Biochemist: At the heart of this site the target offers a glycine, a residue with no side chain at all, where a loop gives way to a helix. Leucines, a phenylalanine and several lysines surround it. The target is a helix-hairpin-helix domain-containing protein from Bacillaceae, and the binder is a 68-residue minibinder.
Target sequence: MSSNPKLPLTQNEKTKLRKAKVKISEVHTLSTEQLAQMLNIPDERARTVKGLAEFQTVPSIGYKLAEKLVCRLNIYTLKEIKDKNGADLFDDLEQHLGVWTDGCVLFSP
Starting binder: MTEEQFRIALSIMEAFGMSPDEAHRVYLKSQGISKRMQRRIIRLVKRLAPGDYDLQFELVLKYARENQ

Folding the sequences together gives this model.
């Protein structure tokens, strides 16, 4: 059986999932709009929670990696990754954060 | 673990400078490959394609199919 993803939900939000009979393992199947309405939260927070849930459906990808993808890179879906290799993802990270690779001298103005 | 999930896991691990070993192992286990054969395949693909996650991906798929 798949383990439940780790999601940064408040107790109130967890209660709303229970009342709607939605398991934590099923959160990734909801649209951002459905999740936002169900939890009564902004779309931005719903997109974050949904993205964290989606990445954790991949075995060997836990909360720590999911958090980096969603919160640091603003990558929310597996679709966004499926046609990129790790070098492309690393380049996107550099451009998004303004951080160059191990050539750190490039960051010194 | 599907082939697509495996590819995605390797891409993420490469981007963050992580070893591909866990992704290799989880995929091979999901394909029913014995623990002994998992270790042999992982050792072989890392020797054949050191540092090349894309080629290691293809080789793991190949050897998993051959050993099912």
């Amino acid at each position: 059986m798949s383990s439940n993803p780790k999601l940064p939900l408040t107790q109130n939000e967890k209660t709303k999932l229970r009342k709607a009979k939605v398991k934590i393992s099923e959160v990734h199947t909801l649209s951002t709009e459905q999740l936002a309405q169900m939890l009564n939260i902004p779309d931005e927070r719903a997109r974050t929670v949904k993205g964290l849930a989606e990445f954790q459906t991949v075995p060997s990808i836990g909360y720590k990696l999911a958090e980096k993808l969603v919160c640091r890179l603003n990558i929310y879906t597996l679709k966004e990754i499926k046609d990129k290799n790790g070098a492309d993802l690393f380049d996107d990270l550099e451009q998004h954060l303004g951080v160059w690779t191990d050539g750190c001298v490039l960051f010194s103005p | 673990m599907t082939e697509e999930q495996f590819r995605i896991a390797l891409s993420i691990m490469e981007a963050f400078g992580m070893s591909p070993d866990e992704a290799h192992r989880v995929y091979l286990k999901s394909q029913g490959i014995s623990k002994r054969m998992q270790r042999r395949i992982i050792r072989l693909v890392k020797r054949l394609a050191p540092g090349d996650y894309d080629l290691q991906f293809e080789l793991v798929l190949k050897y998993a199919r051959e050993n099912q």
What meets that glycine, G86, at the start?

Structural biologist: Binder residues E14 and A15, both on helix 1. Further along that helix, F16 lies against target residues L65, K68 and L69, while E4 forms a salt bridge with target K82. A caution: all of this is computed, structures and outcomes alike, and each verdict comes from a model's score of the interface, not from a measurement.

Biochemist: The first round pairs R7K with A15D, both on helix 1. R7 only grazes target K84, and A15 sits against G86 and L89. What happens?

Structural biologist: Predicted binding is reduced, so the starting design remains the current lead. The model gives no placement for K7 or D15 that I would trust, so there are no new contacts to read. An acid at 15 would put charge beside greasy L89, which may be the trouble, but the two substitutions can't be separated.

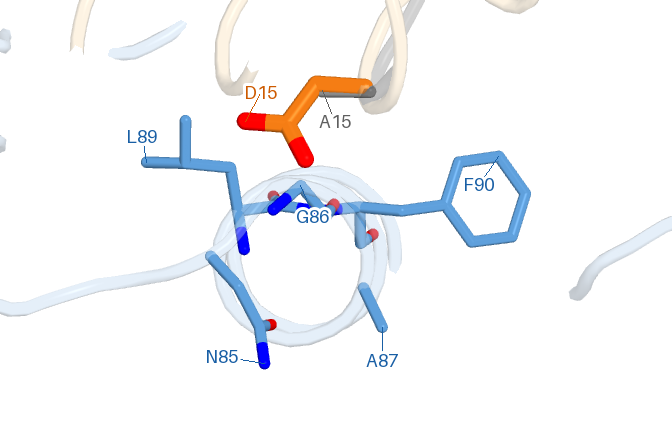
A15D laid onto the earlier design's pose, near target residues G86, A87, L89 and F90, with the old side chain gray, the new one orange and the target's residues blue. Throughout, dashed lines are the polar contacts of just the one model drawn; the text counts only contacts that most of the models share.

Biochemist: Next come M1I, in the loop before helix 1, and I12L, within the helix. M1 touches target P59; I12 reaches I61, L69 and I81. How does the pair fare?

Structural biologist: It ranks lower than the current lead, which stays unchanged. Neither new side chain is placed reliably. Both substitutions swap one hydrophobic residue for another, so polarity doesn't account for the drop, and the contacts offer no explanation.

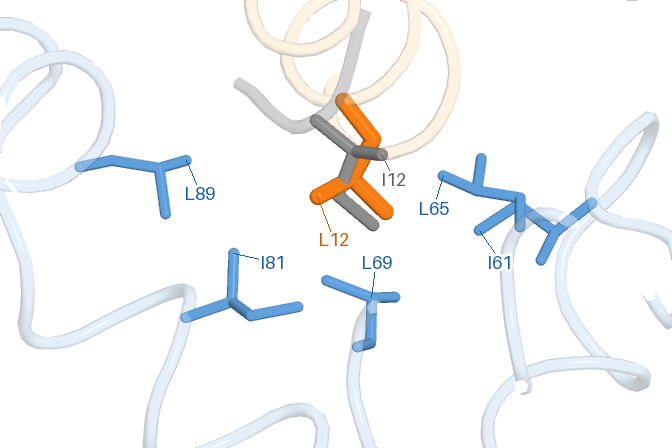
I12L beside target residues I61, L65, L69, I81 and L89.

Biochemist: Then S11N with E14L, neighbours on helix 1. S11 makes light contact with K84, N85, G86 and L89, and E14 rests on G86. Does leucine suit that spot?

Structural biologist: Predicted affinity holds about level, and the substitutions are not carried forward. N11 keeps the light contacts and adds a faint one to I81. L14 leaves G86 and only brushes F90, while V26, on helix 2, gains contact with S60. Perhaps a glycine gives a greasy side chain little to grip.

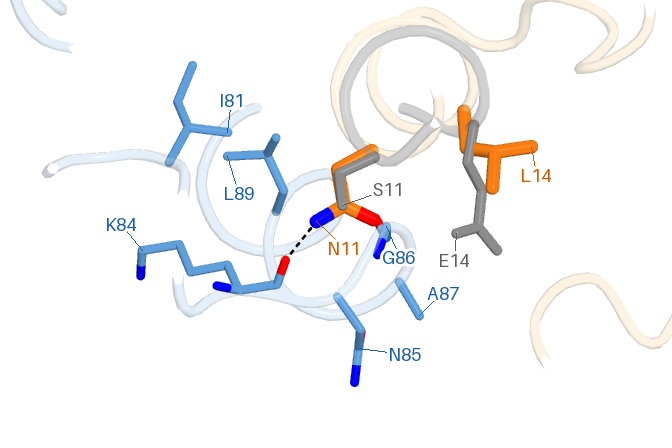
S11N and E14L near target residues I81, K84, N85, G86, A87 and L89.

Biochemist: The following round joins E4W to F16E. E4 holds the salt bridge to K82, and F16 covers L65, K68 and L69. What do the predictions say?

Structural biologist: The pair is predicted to impair binding, and the lead stands. No dependable position emerges for W4 or E16. An acid at 16 could in principle pair with K68, but it would also lie among leucines, a likely cost. Losing the charge at position 4 may matter too.

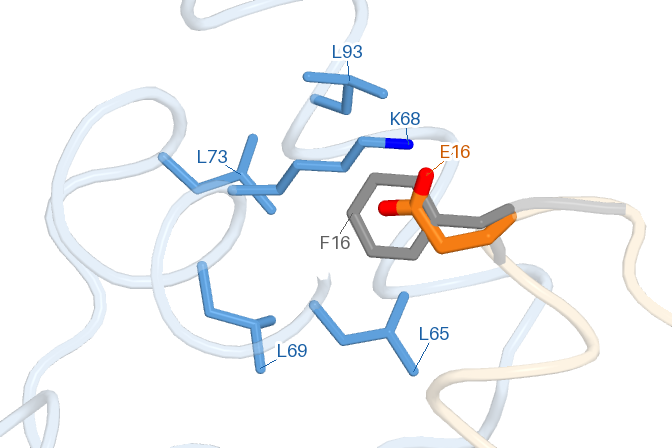
F16E laid onto the earlier design's pose, near target residues L65, K68, L69, L73 and L93.

Biochemist: Now a single substitution, E14Y. The glutamate touches only G86. What does a tyrosine do there?

Structural biologist: Predicted binding is improved, and E14Y is carried into the current lead. Y14 covers both G86 and A87. Elsewhere A15 gains F90 and E22 gains S60, while I12 loses I61. The broad aromatic ring probably covers more of this small-residue surface than glutamate does.

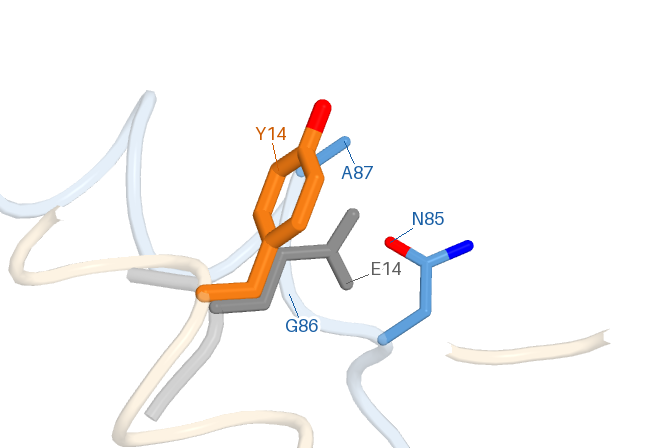
E14Y beside target residues N85, G86 and A87.

Biochemist: With Y14 in place, consider Q5M and A15L. Q5 sits against target V58, and A15 against L89 and F90. Where does this leave the design?

Structural biologist: Far lower in the ranking, so Q5 and A15 stay. The model cannot settle either new side chain. A15 occupies a closely packed part of helix 1, and leucine may simply be too large for it, though Q5M could share the blame.

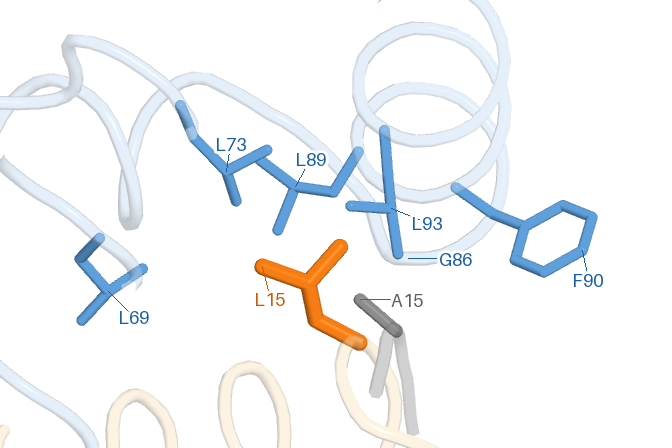
A15L among target residues L69, L73, G86, L89, F90 and L93.

Biochemist: Position 14 again, alone: Y14S. The tyrosine is covering G86 and A87. Is serine enough?

Structural biologist: Predicted binding is weaker than with the tyrosine, which the lead keeps. S14 has no trustworthy placement. In this version of the binder, serine is probably too small to replace the surface the ring covers.

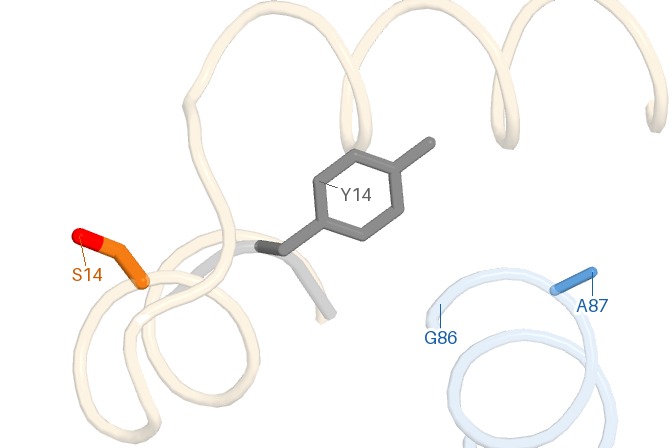
Y14S beside target residues G86 and A87.

Biochemist: A9V and F16H arrive together. A9 lightly meets V58, S60 and I61; F16 now spans L65, K68, L69 and L93. And the outcome?

Structural biologist: Predicted affinity falls sharply, and neither substitution is kept. Once more, no reliable contacts can be assigned to the new residues. Histidine is more polar than phenylalanine, a poor match for a leucine-lined surface, but the effect of A9V is not isolated.

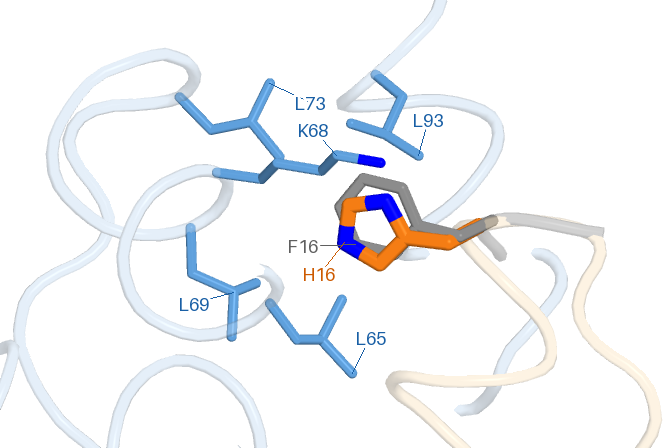
F16H laid onto the earlier design's pose, near target residues L65, K68, L69, L73 and L93.

Biochemist: The next pair is Y14E, restoring the original glutamate, and M18E, in the loop after helix 1. Y14 covers G86 and A87, and M18 touches L65. What changes?

Structural biologist: Predicted binding is much stronger, and both substitutions enter the current lead. E14 returns to G86 alone. E18 keeps L65 and adds a salt bridge to K68. A9 and I12 both reach I61, S11 gains N85, and Q5 gives up V58. The new charge pairing is a plausible source of the gain, but the round doesn't isolate it.

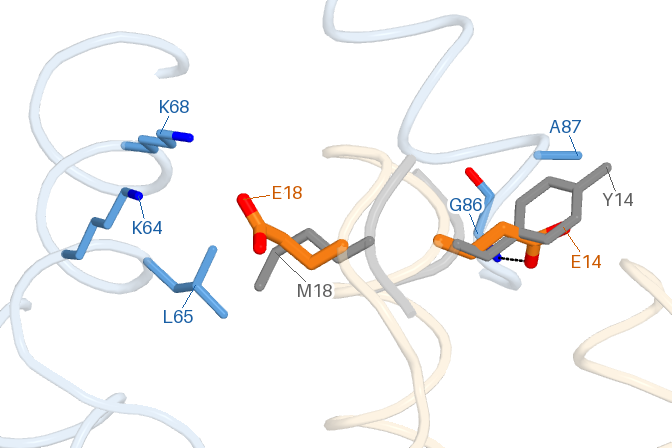
Y14E and M18E near target residues K64, L65, K68, G86 and A87.

Biochemist: In this lead, the S11 side chain hydrogen-bonds to the backbone of K84 and touches N85, while E14 rests on G86. How do S11D and E14S do together?

Structural biologist: They leave predicted binding essentially unchanged, and the lead keeps S11 and E14. D11 has only light contact with G86 and L89, and S14 has no steady partner. E4 gains contact with K82. The contacts don't fully explain why so much local loss costs so little.

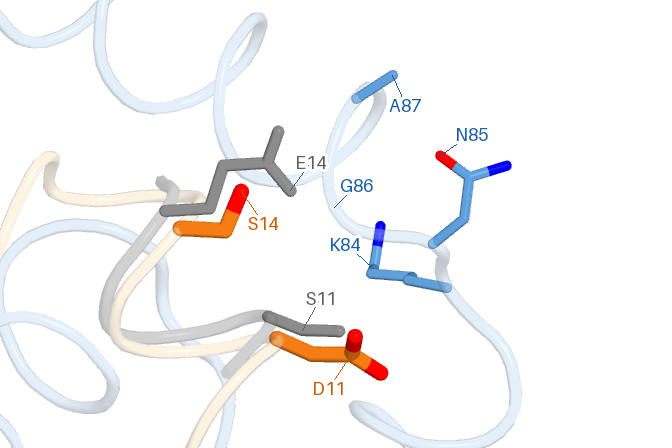
S11D and E14S near target residues K84, N85, G86 and A87.

Biochemist: E14D comes by itself, with E14 still against G86. Does a shorter acid matter?

Structural biologist: Hardly: predicted affinity stays about where it was, and the lead is not replaced. D14 still sits on G86. The charge is the same and the side chain only slightly shorter, which fits the flat result.

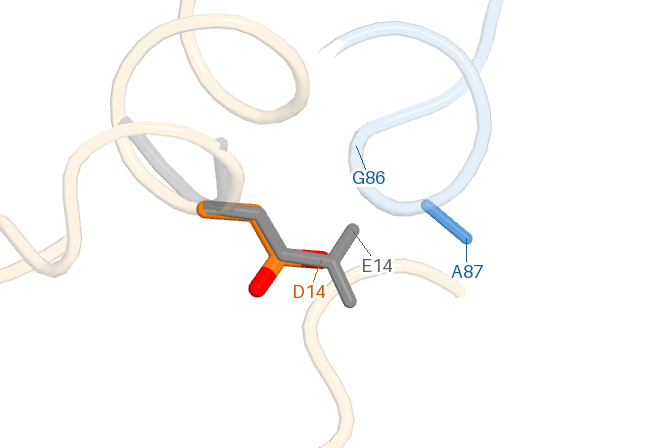
E14D beside target residues G86 and A87.

Biochemist: Q5F and A15R are next. Q5 has faint contact with T57, V58 and P59, and A15 lies on L89. Can the helix take two larger side chains?

Structural biologist: The pair ranks far lower, and the lead is retained. F5 does meet V58, P59 and L78, and R15 meets F90, but the whole binder shifts. E4 gains K82, E14 loses G86, and F16 loses L93. The bulk of arginine at 15 may force that shift, although F5 could contribute.

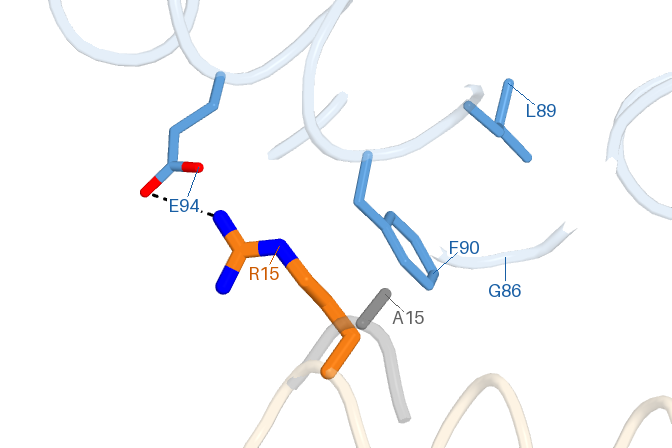
A15R near target residues G86, L89, F90 and E94.

Biochemist: Then E14T with F16W. E14 touches G86; F16 is nestled among L65, K68, L69, L73 and L93. Does a larger aromatic serve?

Structural biologist: Predicted binding drops heavily, and the phenylalanine stays. Neither T14 nor W16 receives a credible position. Tryptophan is aromatic too, so extra size is the likelier problem, with the caveat that E14T came along.

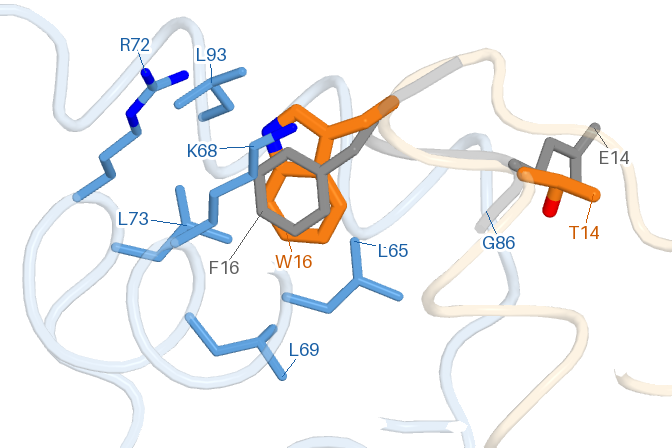
E14T and F16W near target residues L65, K68, L69, R72, L73, G86 and L93.

Biochemist: F16Y tests the same position alone, against the same five target residues. It adds just a hydroxyl. What follows?

Structural biologist: A large loss in predicted affinity, this time with nothing else to blame, so F16 remains. The model finds no firm pose for Y16. The likely reason is that the polar hydroxyl sits badly against this mostly greasy surface.

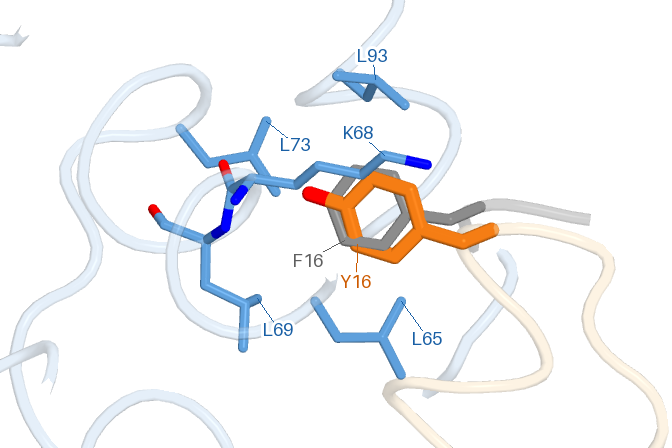
F16Y near target residues L65, K68, L69, L73 and L93.

Biochemist: E14S now stands alone. The glutamate's contact is G86. Does losing its charge and length show?

Structural biologist: Not noticeably. Predicted binding is unchanged, and the lead keeps E14. S14 merely skims G86. The glutamate's contact seems to contribute little here, perhaps because glycine has no side chain to engage.

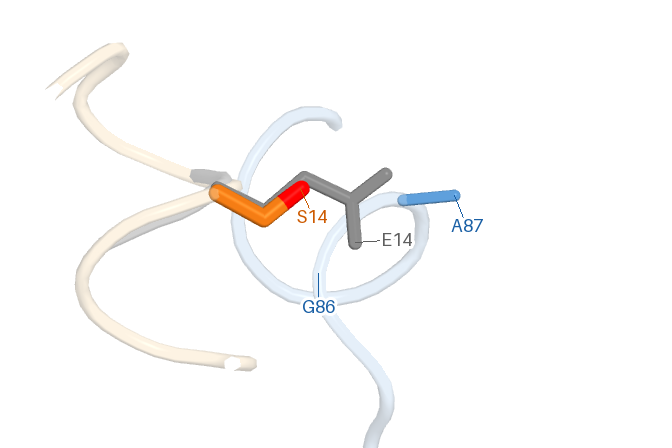
E14S beside target residues G86 and A87.

Biochemist: One turn back on helix 1 from the end of the contact patch, M13 touches S60. What does M13Y bring?

Structural biologist: About the same rank, so the lead still carries M13. Y13 hydrogen-bonds to both the backbone and the side chain of S60, and touches I61 and L65 as well. Yet E18 loses both L65 and its salt bridge to K68. The gains and losses may roughly cancel.

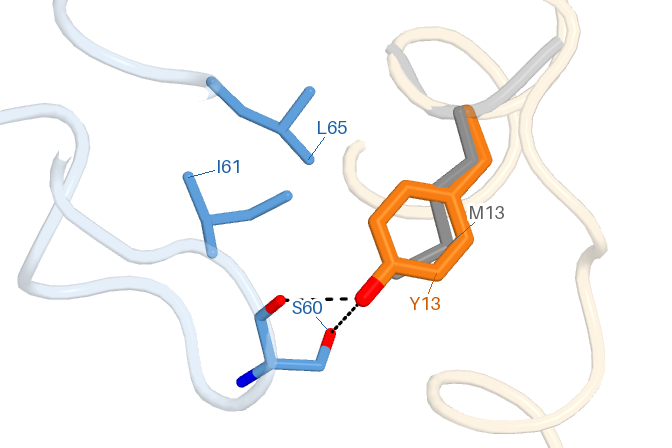
M13Y near target residues S60, I61 and L65.

Biochemist: I8W comes with E14R. I8 lies against I81 and K82, and E14 against G86. What is the verdict?

Structural biologist: Predicted binding is far weaker, and both substitutions are dropped. Their placements are too uncertain to interpret. Tryptophan is much bulkier than isoleucine and may not fit, but arginine also brings positive charge to a lysine-rich area, and the round can't tell the two apart.

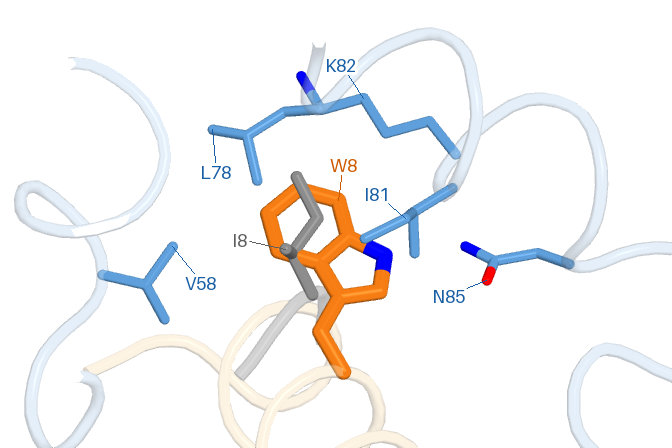
I8W near target residues V58, L78, I81, K82 and N85.

Biochemist: I12A and M13R sit side by side. I12 touches I61, L65, L69 and I81; M13 touches S60. What comes of trimming one and charging the other?

Structural biologist: Predicted affinity rises markedly, and both are carried forward in a new lead. A12 keeps L65 and L69 but gives up I61 and I81. The R13 side chain hydrogen-bonds to the backbone of S60 and lies along L65. F16 gains R72 and V26 gains P59, while E18 loses L65 and E22 loses S60. Arginine's long, polar side chain probably helps, but the share due to I12A is unknown.

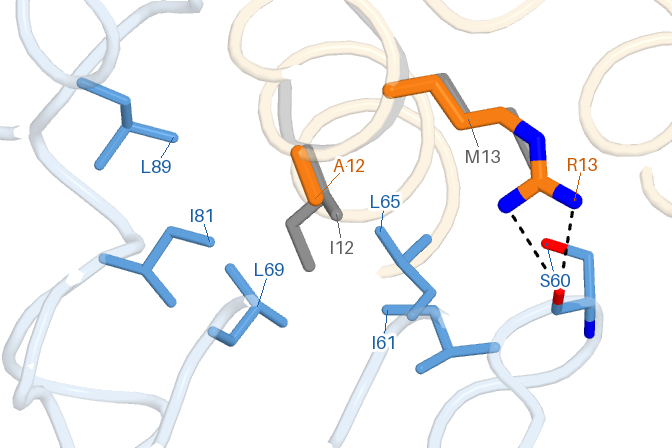
I12A and M13R near target residues S60, I61, L65, L69, I81 and L89.

Biochemist: On that lead, A9L is combined with E18D. A9 touches I61, and E18 holds its salt bridge to K68. Does the shorter acid still reach?

Structural biologist: The design ranks far lower, and the lead keeps A9 and E18. D18 has no steady contact with the target. L9 touches S60 and I61, and S11 gains I81, but R7 loses its hydrogen bond to the backbone of K84, F16 loses R72, and V26 loses P59. Aspartate may be too short to hold K68, though A9L may also disturb the fit.

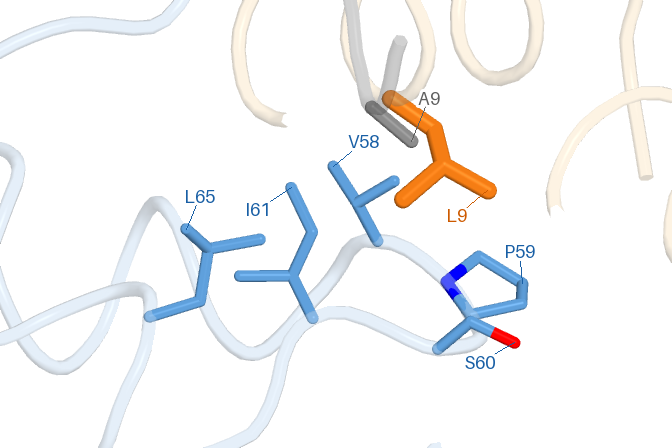
A9L near target residues V58, P59, S60, I61 and L65.

Biochemist: So which design stands as the overall best?

Structural biologist: The one carrying I12A, M13R and M18E, with position 14 back to its original glutamate. It ranks far above the start, and its predicted interface is confident.
Best design: MTEEQFRIALSAREAFGESPDEAHRVYLKSQGISKRMQRRIIRLVKRLAPGDYDLQFELVLKYARENQ

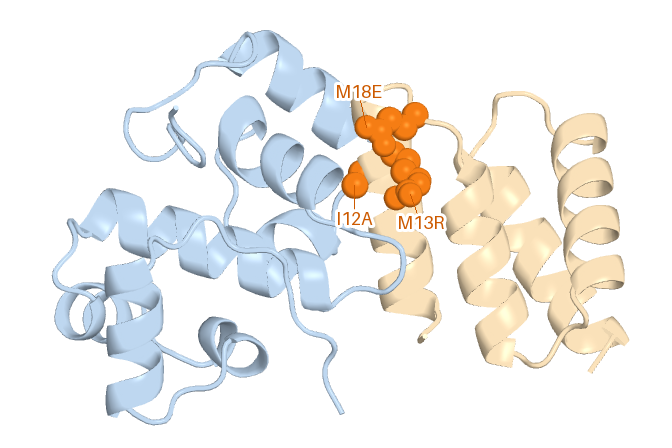
The whole complex, with the target pale blue, the binder pale orange and the side chains that differ from the start shown as orange spheres.

Biochemist: What, then, does this target want from a binder?

Structural biologist: Above all, the predictions favor phenylalanine at 16, set among L65, K68, L69, L73 and L93. Tyrosine alone costs a great deal there, and glutamate, histidine and tryptophan all appear in losing pairs. They also favor a small alanine at 15, beside L89: aspartate, leucine and arginine each coincide with a loss, though never alone.

At 18, a glutamate long enough to reach K68 looks best. At 13, arginine bonded to the backbone of S60 goes with a large gain, shared with alanine at 12; tyrosine at 13 is neutral. Keeping alanine at 9 and isoleucine at 8 is the safer choice, since larger replacements appear only in losing pairs.

Position 14, over G86, is forgiving. In the later lead, aspartate or serine does about as well as glutamate, while tyrosine helps only in the earlier background. The things to avoid are bulk at 15, anything but phenylalanine at 16, and reading credit into a substitution that was never tried alone.